# Tuning an antibody Fv against a Tistrella PqqD family protein

The target, a PqqD family protein from Tistrella (possibly one domain of it): MTQPAPASSVLSPETLVRIRPGILTAEMDGETVLLDAESGAYSALGSTGSRIAALIAEPVSLGDLCRQLTGIYAVDSETCLADVTPFLEGLIGDGLVDVAG

The starting Fv, heavy and light variable domains: VH: EVQLQESGPSLVKPSQTLSLTCSVTGDSILLFRASWIRKFPGNKLEYMGYISILGLTLYHPSLKSRISITRDTSKNQYYLQLNSVTTEDTATYYCASHDYGVWGAGTTVTVSS VL: DIVLTQSPATLSVTPGDSVSLSCRASQSVGSYLHWYQQKSHESPRLLIKYATQSASGIPSRFSGSGSGTDFTLSINSVETEDFGMYFCQQAESWPYTFGGGTKLEIK

Structure prediction before any mutation:
């Protein structure tokens, strides 16, 4: 293990996340696009990102999100958390995903 | 031993799309995170984006509107696409393994009329 | 974006000298700082990960120290193969950023 996995002090396994209400979604050629029509912020998501977007349409903890993803993908919980945390931080930074509760 | 090799055009005209391939040998890309990094004239490095083991992508905010990083696990390859290039995109482009700390040899791309 | 400032920009030394290269971050990166070496006409290679951990196969004369905002790469008894560019990189906060580099050259 030689490249750093990103770390964030904001997100933990107990943190709830969701797609911010009012964000538009569209599917195009196997991609999902999230768009904030007010700000123009957007993200184009591949297959795994699209699945995560569907799973966080309602609030879910990072821990529960990874439990669902490890049921689908051949990865352990630690790898899953390391992968999804910076992805979600990026979407939060773009205003497409909220930290709930 | 994991090795990465970039390939693609060395010259691209302004407004065109730059497309590069990173071919990986020595292990399956299903097991790593990979990055695209470029070095400008003058030795300035920019971390353009990466793709995770799950296939999730993260892009530098200044490039977000025109960059795409993808992979084909059956070919053991990663791809970079950069749309609407300008002369400011002239650089040496590297792919790098997030988990092995190794970089490809790099490919120099000049954007010129 | 977190700015990493490397100093000095160029360090001229004789083989056998011991040297220290500095990397200063504009805000805390904890221990999420890595050091790379790039020799002329070669690809970069990872030297030190997480501020202090030697990467696989790296000679013991390379060591890293620091945390937070101030980091040092030390080379004990520089060898002729050590001349080249050295970059620090933070991985605490996206976007990940690199320092401007220190050129280690023969005096």
């Amino acid at each position: 293990m030689t490249q750093p996995a990103p770390a964030s002090s904001v997100l933990s396994p107990e943190t709830l996340v969701r797609i911010r209400p009012g964000i538009l979604t569209a599917e195009m050629d196997g991609e999902t696009v999230l768009l904030d029509a007010e700000s123009g912020a957007y993200s184009a998501l591949g297959s795994t990102g699209s699945r995560i977007a569907a799973l966080i349409a309602e609030p879910v903890s990072l821990g529960d999100l990874c439990r669902q993803l490890t049921g689908i993908y051949a990865v352990d919980s630690e790898t899953c958390l390391a992968d999804v945390t910076p992805f979600l931080e990026g979407l939060i930074g773009d205003g497409l995903v909220d930290v709930a509760g | 031993e994991v090795q990465l090799q970039e390939s693609g055009p060395s010259l691209v005209k302004p407004s065109q799309t730059l497309s590069l391939t990173c071919s990986v040998t020595g292990d399956s890309i299903l097991l790593f995170r990979a990055s695209w990094i470029r070095k400008f004239p003058g030795n300035k490095l920019e971390y353009m984006g990466y793709i995770s083991i799950l296939g999730l992508t993260l892009y530098h905010p200044s490039l977000k509107s025109r960059i795409s990083i993808t992979r084909d696990t059956s070919k053991n390859q990663y791809y970079l696409q950069l749309n609407s290039v300008t002369t400011e995109d002239t650089a040496t482009y590297y792919c790098a393994s997030h988990d092995y700390g190794v970089w490809g040899a790099g490919t120099t791309v000049t954007v010129s009329s | 974006d977190i700015v990493l400032t490397q100093s000095p920009a160029t360090l001229s030394v004789t083989p056998g000298d011991s040297v220290s290269l500095s990397c200063r971050a504009s805000q805390s990166v904890g221990s999420y700082l890595h050091w790379y070496q790039q020799k002329s006409h070669e690809s970069p290679r990872l030297l030190i990960k997480y501020a202090t951990q030697s990467a696989s196969g790296i000679p013991s004369r390379f060591s890293g120290s620091g945390s937070g905002t101030d980091f040092t790469l030390s080379i004990n008894s520089v060898e002729t193969e050590d001349f080249g560019m050295y970059f620090c990189q933070q991985a605490e906060s996206w976007p990940y950023t690199f320092g401007g580099g220190t050129k280690l050259e023969i005096k």

The site on the target has a helical part, comprising T48, G49, I52 and residues between T79 and D94. Its loop part includes Y73, V75 and the N-terminal stretch from M1 to S9. Antibody residues are marked heavy or light and numbered sequentially along each chain.

Nothing here has been tested at the bench: all structures and effects on binding are computed. Each variant is built on the best design so far and compared with it. The starting Fv has no reliable docked position.

## The CDR loops of both chains

Light H34F, in CDR-L1, decreases predicted affinity. Phenylalanine gives up histidine's hydrogen-bonding nitrogens for a greasier ring. Neither version docks convincingly, so no contact can be blamed.

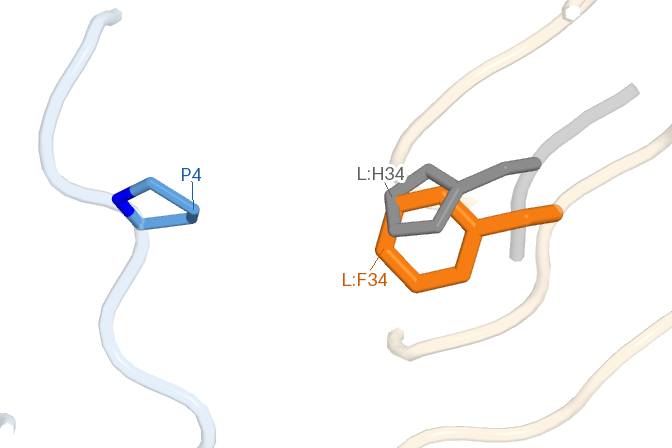
Light H34F beside target P4, with the old side chain in gray, the new one in orange and the target in blue. The close-ups each come from a single predicted structure, whose polar contacts are dashed; the text follows the consensus of the predictions, so the two can differ.

With heavy L54H, in CDR-H2, predicted affinity decreases. A polar ring replaces an aliphatic side chain, but the placement is too uncertain to show what either meets.

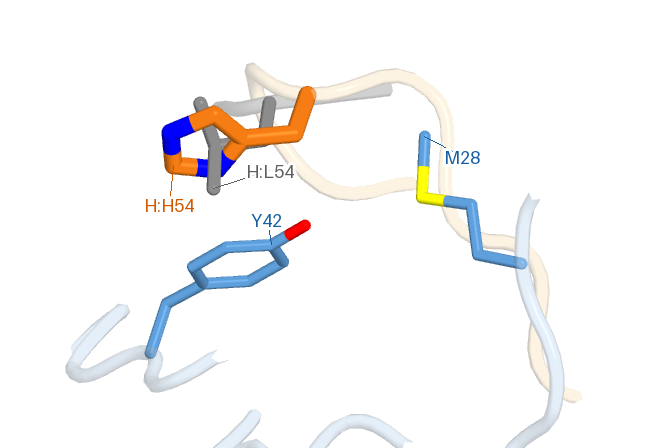
Heavy L54H with target M28 and Y42, the old binder overlaid on the new pose.

Light A91Y, in CDR-L3, lowers predicted affinity. Tyrosine needs far more room than alanine, though without a settled complex, crowding is only a guess.

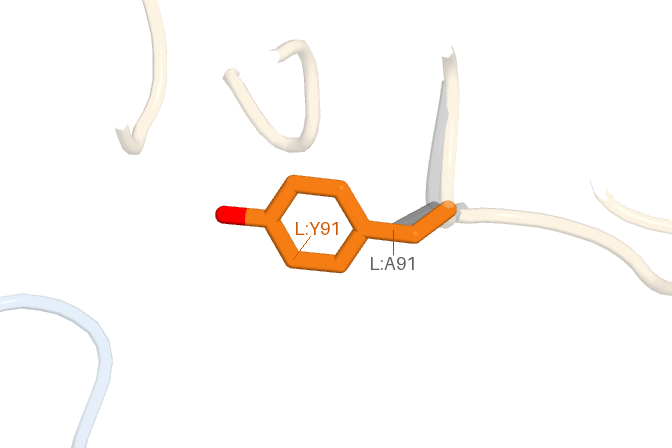
Light A91Y, the old binder overlaid on the new pose, with no target residue near enough to draw.

For heavy G101Y, in CDR-H3, the result is a decrease in predicted affinity. Replacing glycine adds bulk and restricts the backbone, and the Fv still finds no definite position.

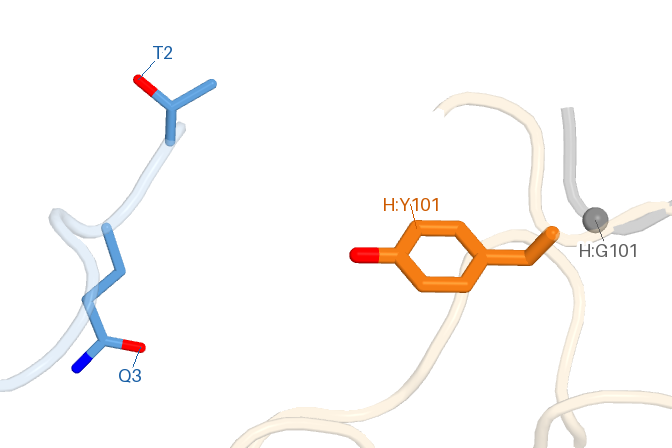
Heavy G101Y with target T2 and Q3.

Light H34E decreases predicted affinity. Both an acid and a hydrophobic ring have now fared worse than histidine here, and the unresolved docking offers no explanation.

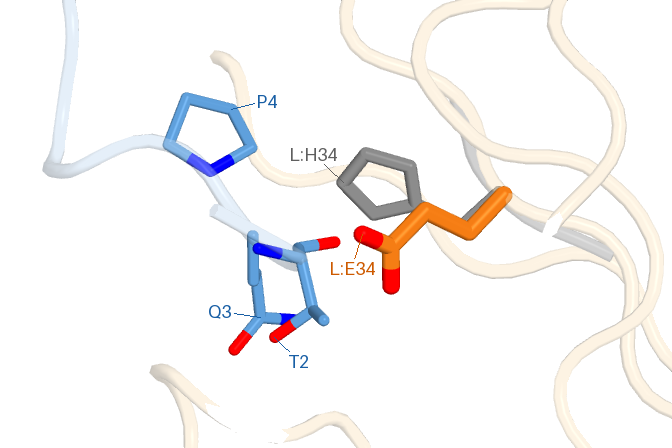
Light H34E with target T2, Q3 and P4, the old binder overlaid on the new pose.

Heavy L54F and L56R together bring predicted affinity down. CDR-H2 trades its leucines for an aromatic ring and a positive charge. The binding mode stays uncertain, and the mutations' effects cannot be separated.

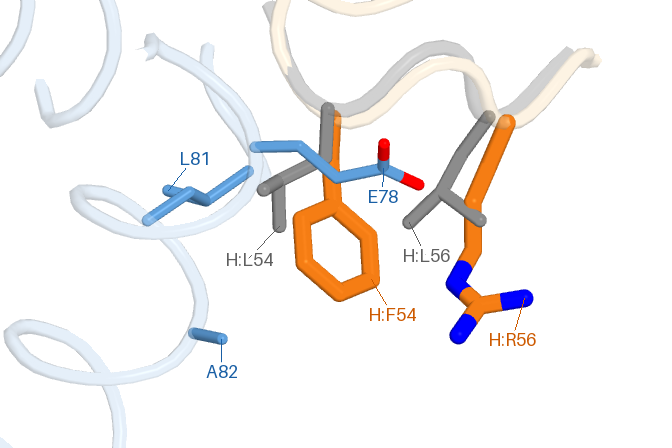
Heavy L54F and L56R with target E78, L81 and A82, the old binder overlaid on the new pose.

When light Y50V goes into CDR-L2, predicted affinity decreases. Valine has less reach than tyrosine and no hydroxyl, but there are no dependable contacts to compare.

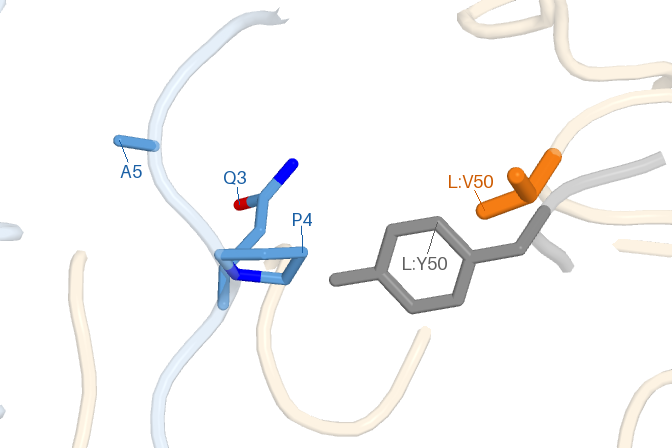
Light Y50V with target Q3, P4 and A5.

## Around CDR-H2 and CDR-L3

Pairing heavy I53D with L54I decreases predicted affinity. One adds charge to a hydrophobic stretch of CDR-H2, and the other moves a branch point closer to the backbone. Either could be responsible, and docking remains ambiguous.

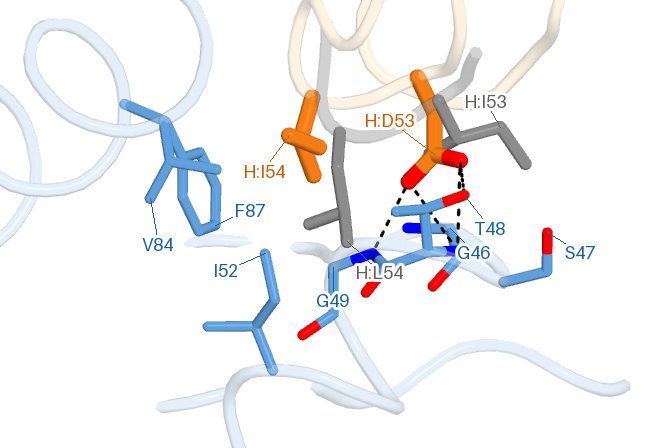
Heavy I53D and L54I with target residues including T48, I52, V84 and F87, the old binder overlaid on the new pose.

Heavy S52G, in the same loop, reduces predicted affinity. Glycine removes the side chain and may loosen the backbone. With the complex still unsettled, the best design so far remains the starting Fv.

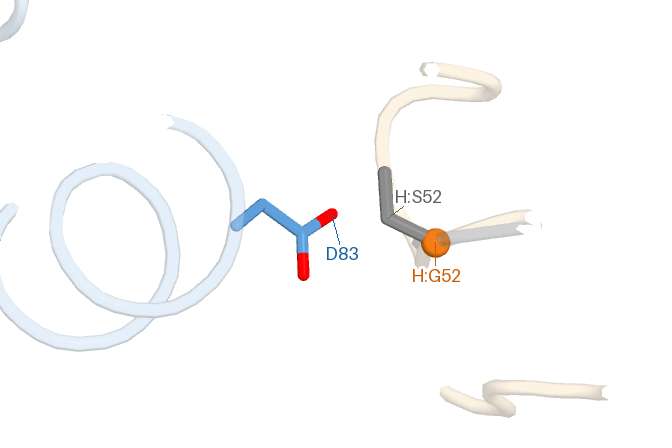
Heavy S52G with target D83.

Heavy S52A combined with light A91S gives a large increase in predicted affinity, and both are carried forward. The Fv now has a well-defined position, with heavy A52 resting against target D83. Light S91 makes no consistent target contact.

Alanine keeps a carbon that glycine lacks while shedding serine's hydroxyl, so a small nonpolar group may be what lets CDR-H2 sit close to the helix. That is an inference: neither mutation is tried alone, so the gain belongs to the pair.

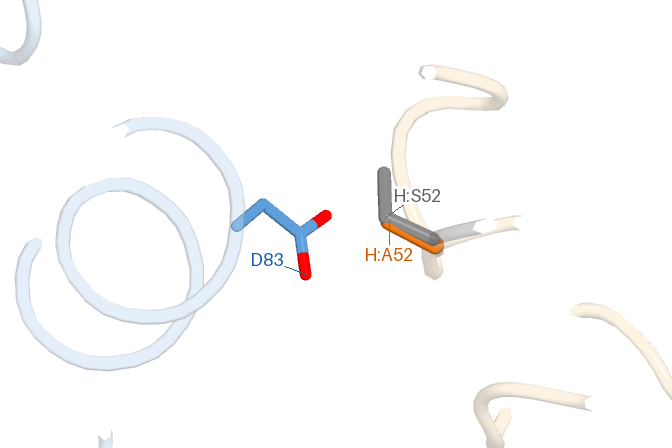
Heavy S52A with target D83.

## The light-chain loops

Light E92R, in CDR-L3, increases predicted affinity and is kept. The glutamate only grazes target A7, whereas the arginine lies against target S8 and hydrogen-bonds to it. Its longer reach and hydrogen-bond donors plausibly suit this uncharged stretch. The gain comes even though light Y50 loses its packing against target P4.

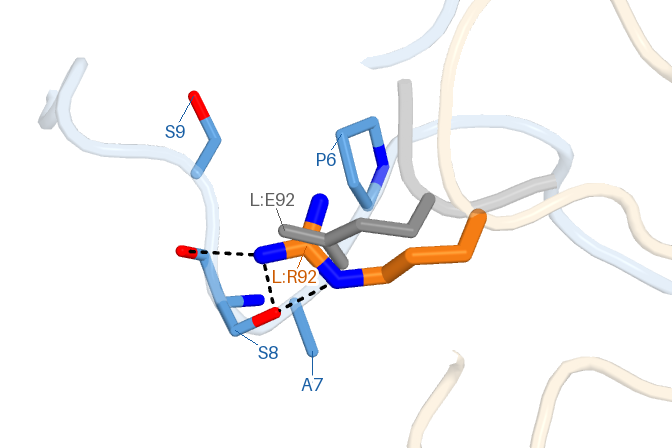
Light E92R with target P6, A7, S8 and S9.

With light P95L, also in CDR-L3, predicted affinity increases, and the mutation stays. Neither proline nor leucine touches the target consistently, but neighboring light W94 now settles against target P86. Removing proline's backbone constraint may let the loop present the tryptophan better, and a broad aromatic face is a good partner for a proline ring.

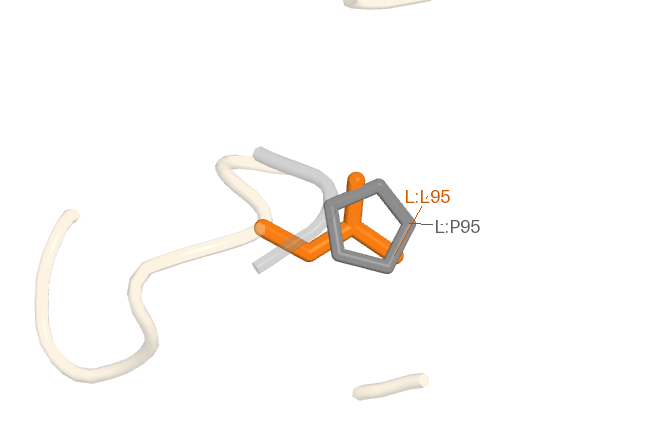
Light P95L, with no target residue near enough to draw.

Light Y50K together with S91T leaves predicted affinity about the same, so neither is adopted. In the best design so far, Y50 brushes target T2, Q3 and P4, and S91 shares a main-chain hydrogen bond with target A7. Neither replacement holds a lasting contact, and light W94 loses its packing with target P86.

That these losses cost so little argues against treating any of them as essential, including the tryptophan contact.

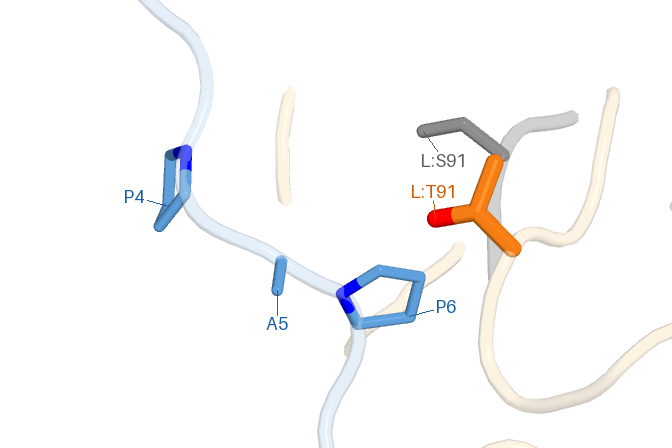
Light S91T with target P4, A5 and P6.

## The heavy-chain loops and CDR-L1

Heavy D99H, in CDR-H3, makes no appreciable difference to predicted affinity and is set aside. The aspartate only skims target Q3, while the histidine hydrogen-bonds to it. Heavy S97 also gains a backbone hydrogen bond with the backbone of target M1. Such bonds to a chain end may do little more than replace bonds to water.

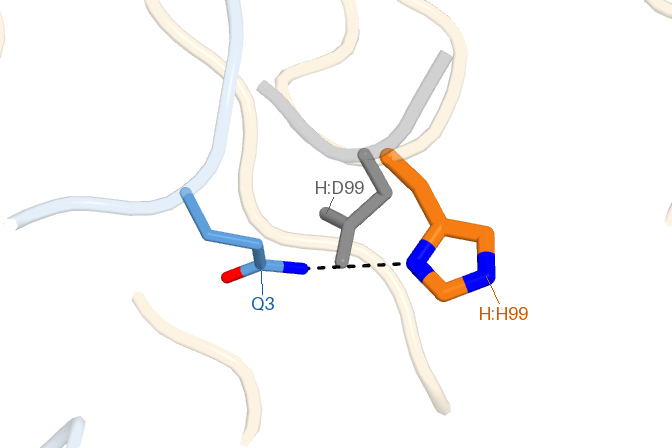
Heavy D99H with target Q3.

After heavy L58S, in CDR-H2, predicted affinity decreases, so the leucine stays. It sits against target P86 and F87, which serine can hardly reach. This nonpolar patch of helix probably needs a hydrophobic side chain long enough to cover it, and a short polar one leaves it exposed.

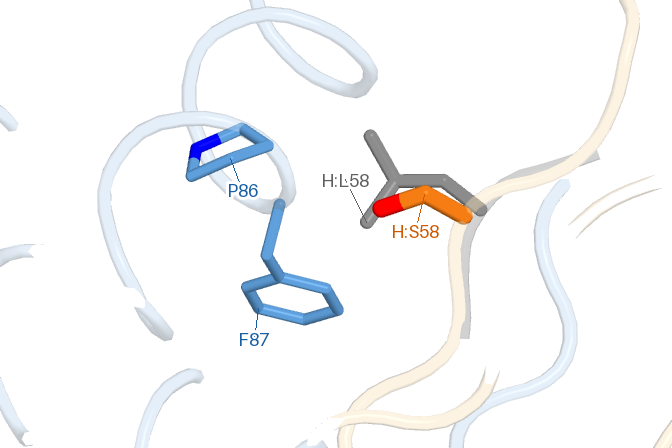
Heavy L58S with target P86 and F87.

Heavy L31S, in CDR-H1, increases predicted affinity and joins the best design so far. Neither side chain makes a persistent target contact, although heavy Y100 now leans on target M1. Serine may suit a position outside the interface better than leucine, or it may shift nearby loops. The contacts do not settle the cause.

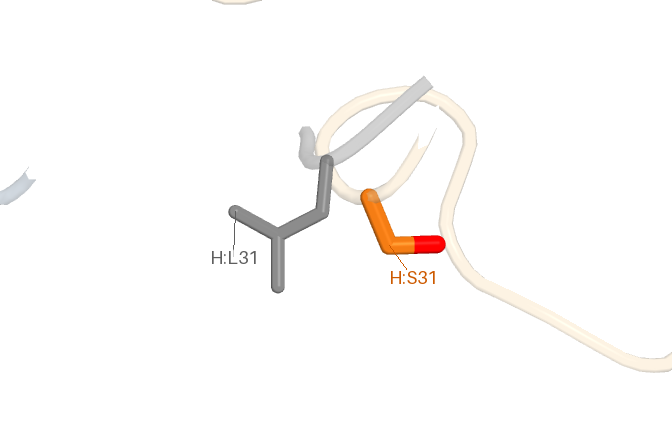
Heavy L31S, with no target residue near enough to draw.

Predicted affinity is essentially unchanged by light Y32R, in CDR-L1, which is not retained. The tyrosine has only glancing contact with target A5 and P6, and the arginine finds no regular partner. Heavy Y100 also loses its packing against target M1, which suggests that this contact contributes little.

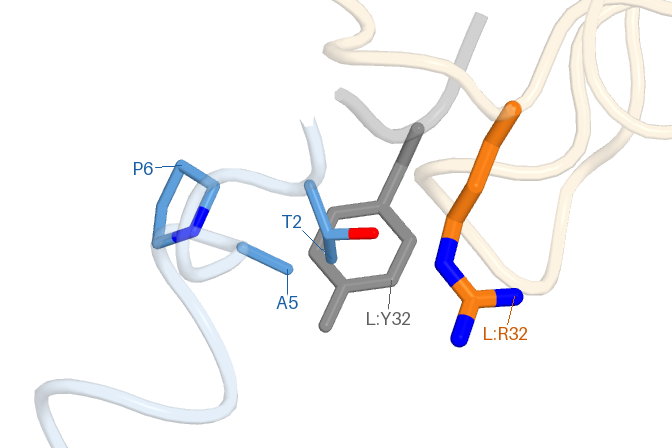
Light Y32R with target T2, A5 and P6.

Heavy Y100F, in CDR-H3, leaves predicted affinity roughly level, and the tyrosine is kept. Without the hydroxyl, the ring no longer holds its contact with target M1, while light Y32 gains packing against target A7. The target's N-terminal stretch seems able to trade one contact for another at little cost.

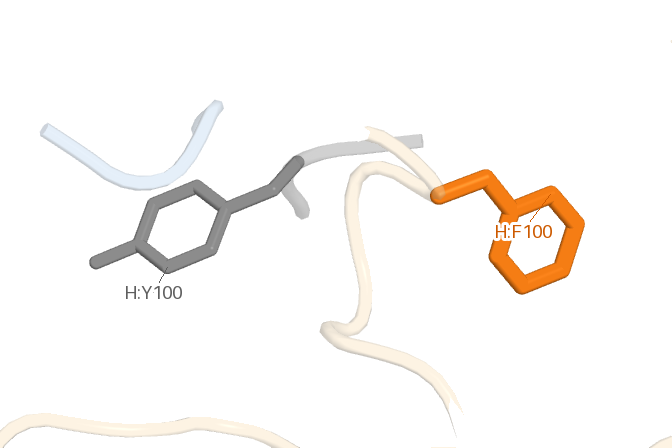
Heavy Y100F, the old binder overlaid on the new pose, with no target residue near enough to draw.

## The assembled interface

The best design overall carries heavy L31S and S52A with light A91S, E92R and P95L. Its predicted affinity is far higher than that of the starting Fv, and its interface is modelled with confidence.

Its sequences: VH: EVQLQESGPSLVKPSQTLSLTCSVTGDSILSFRASWIRKFPGNKLEYMGYIAILGLTLYHPSLKSRISITRDTSKNQYYLQLNSVTTEDTATYYCASHDYGVWGAGTTVTVSS VL: DIVLTQSPATLSVTPGDSVSLSCRASQSVGSYLHWYQQKSHESPRLLIKYATQSASGIPSRFSGSGSGTDFTLSINSVETEDFGMYFCQQSRSWLYTFGGGTKLEIK

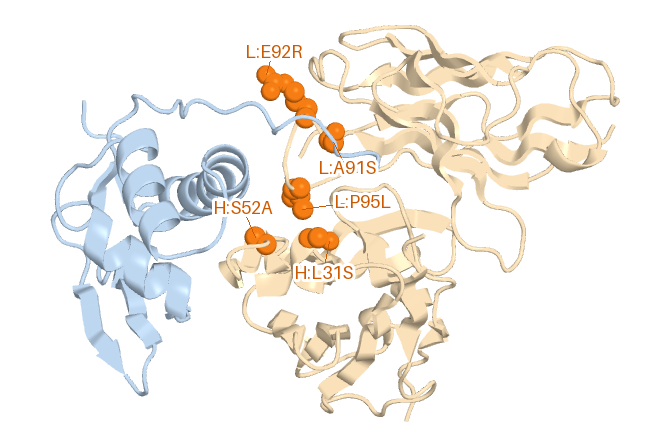
The whole final complex, with the target in pale blue, the binder in pale orange and side chains that differ from the start as orange spheres.

The predictions favor a compact, hydrophobic CDR-H2 laid against the helices around target D83. Heavy A52 fits against that aspartate, the backbones of heavy I53 and L54 hydrogen-bond to it, and heavy R33 forms a salt bridge with it. Heavy K64 supplies a further positive charge opposite target D94, though neither basic residue is varied.

The surrounding surface calls for aliphatic side chains. Heavy I53 meets target T79, heavy L54 covers target Y73, V75 and C80, and heavy L56 lies across target T48, I52, V84 and F87. Heavy L58, over target P86 and F87, has the most direct support from a single mutation.

Away from that core, the predictions favor arginine at light 92, leucine at light 95 and serine at heavy 31, with serine at light 91 supported only alongside heavy A52. The arginine's bond to target S8 is not among the final contacts, and the other benefits look indirect. Light W94 rests on target P86, while heavy Y100, light K49 and light Y50 meet target M1, T2 and Q3, respectively.

Avoid shrinking heavy L58 to a polar residue. Be wary of glycine at heavy 52 and of replacing heavy I53, L54 or L56, although those warnings come from uncertain poses and partly from paired mutations. Extra contacts at the target's N-terminal tip come and go without reliably changing predicted affinity, so the predictions favor preserving the fit to the helices first.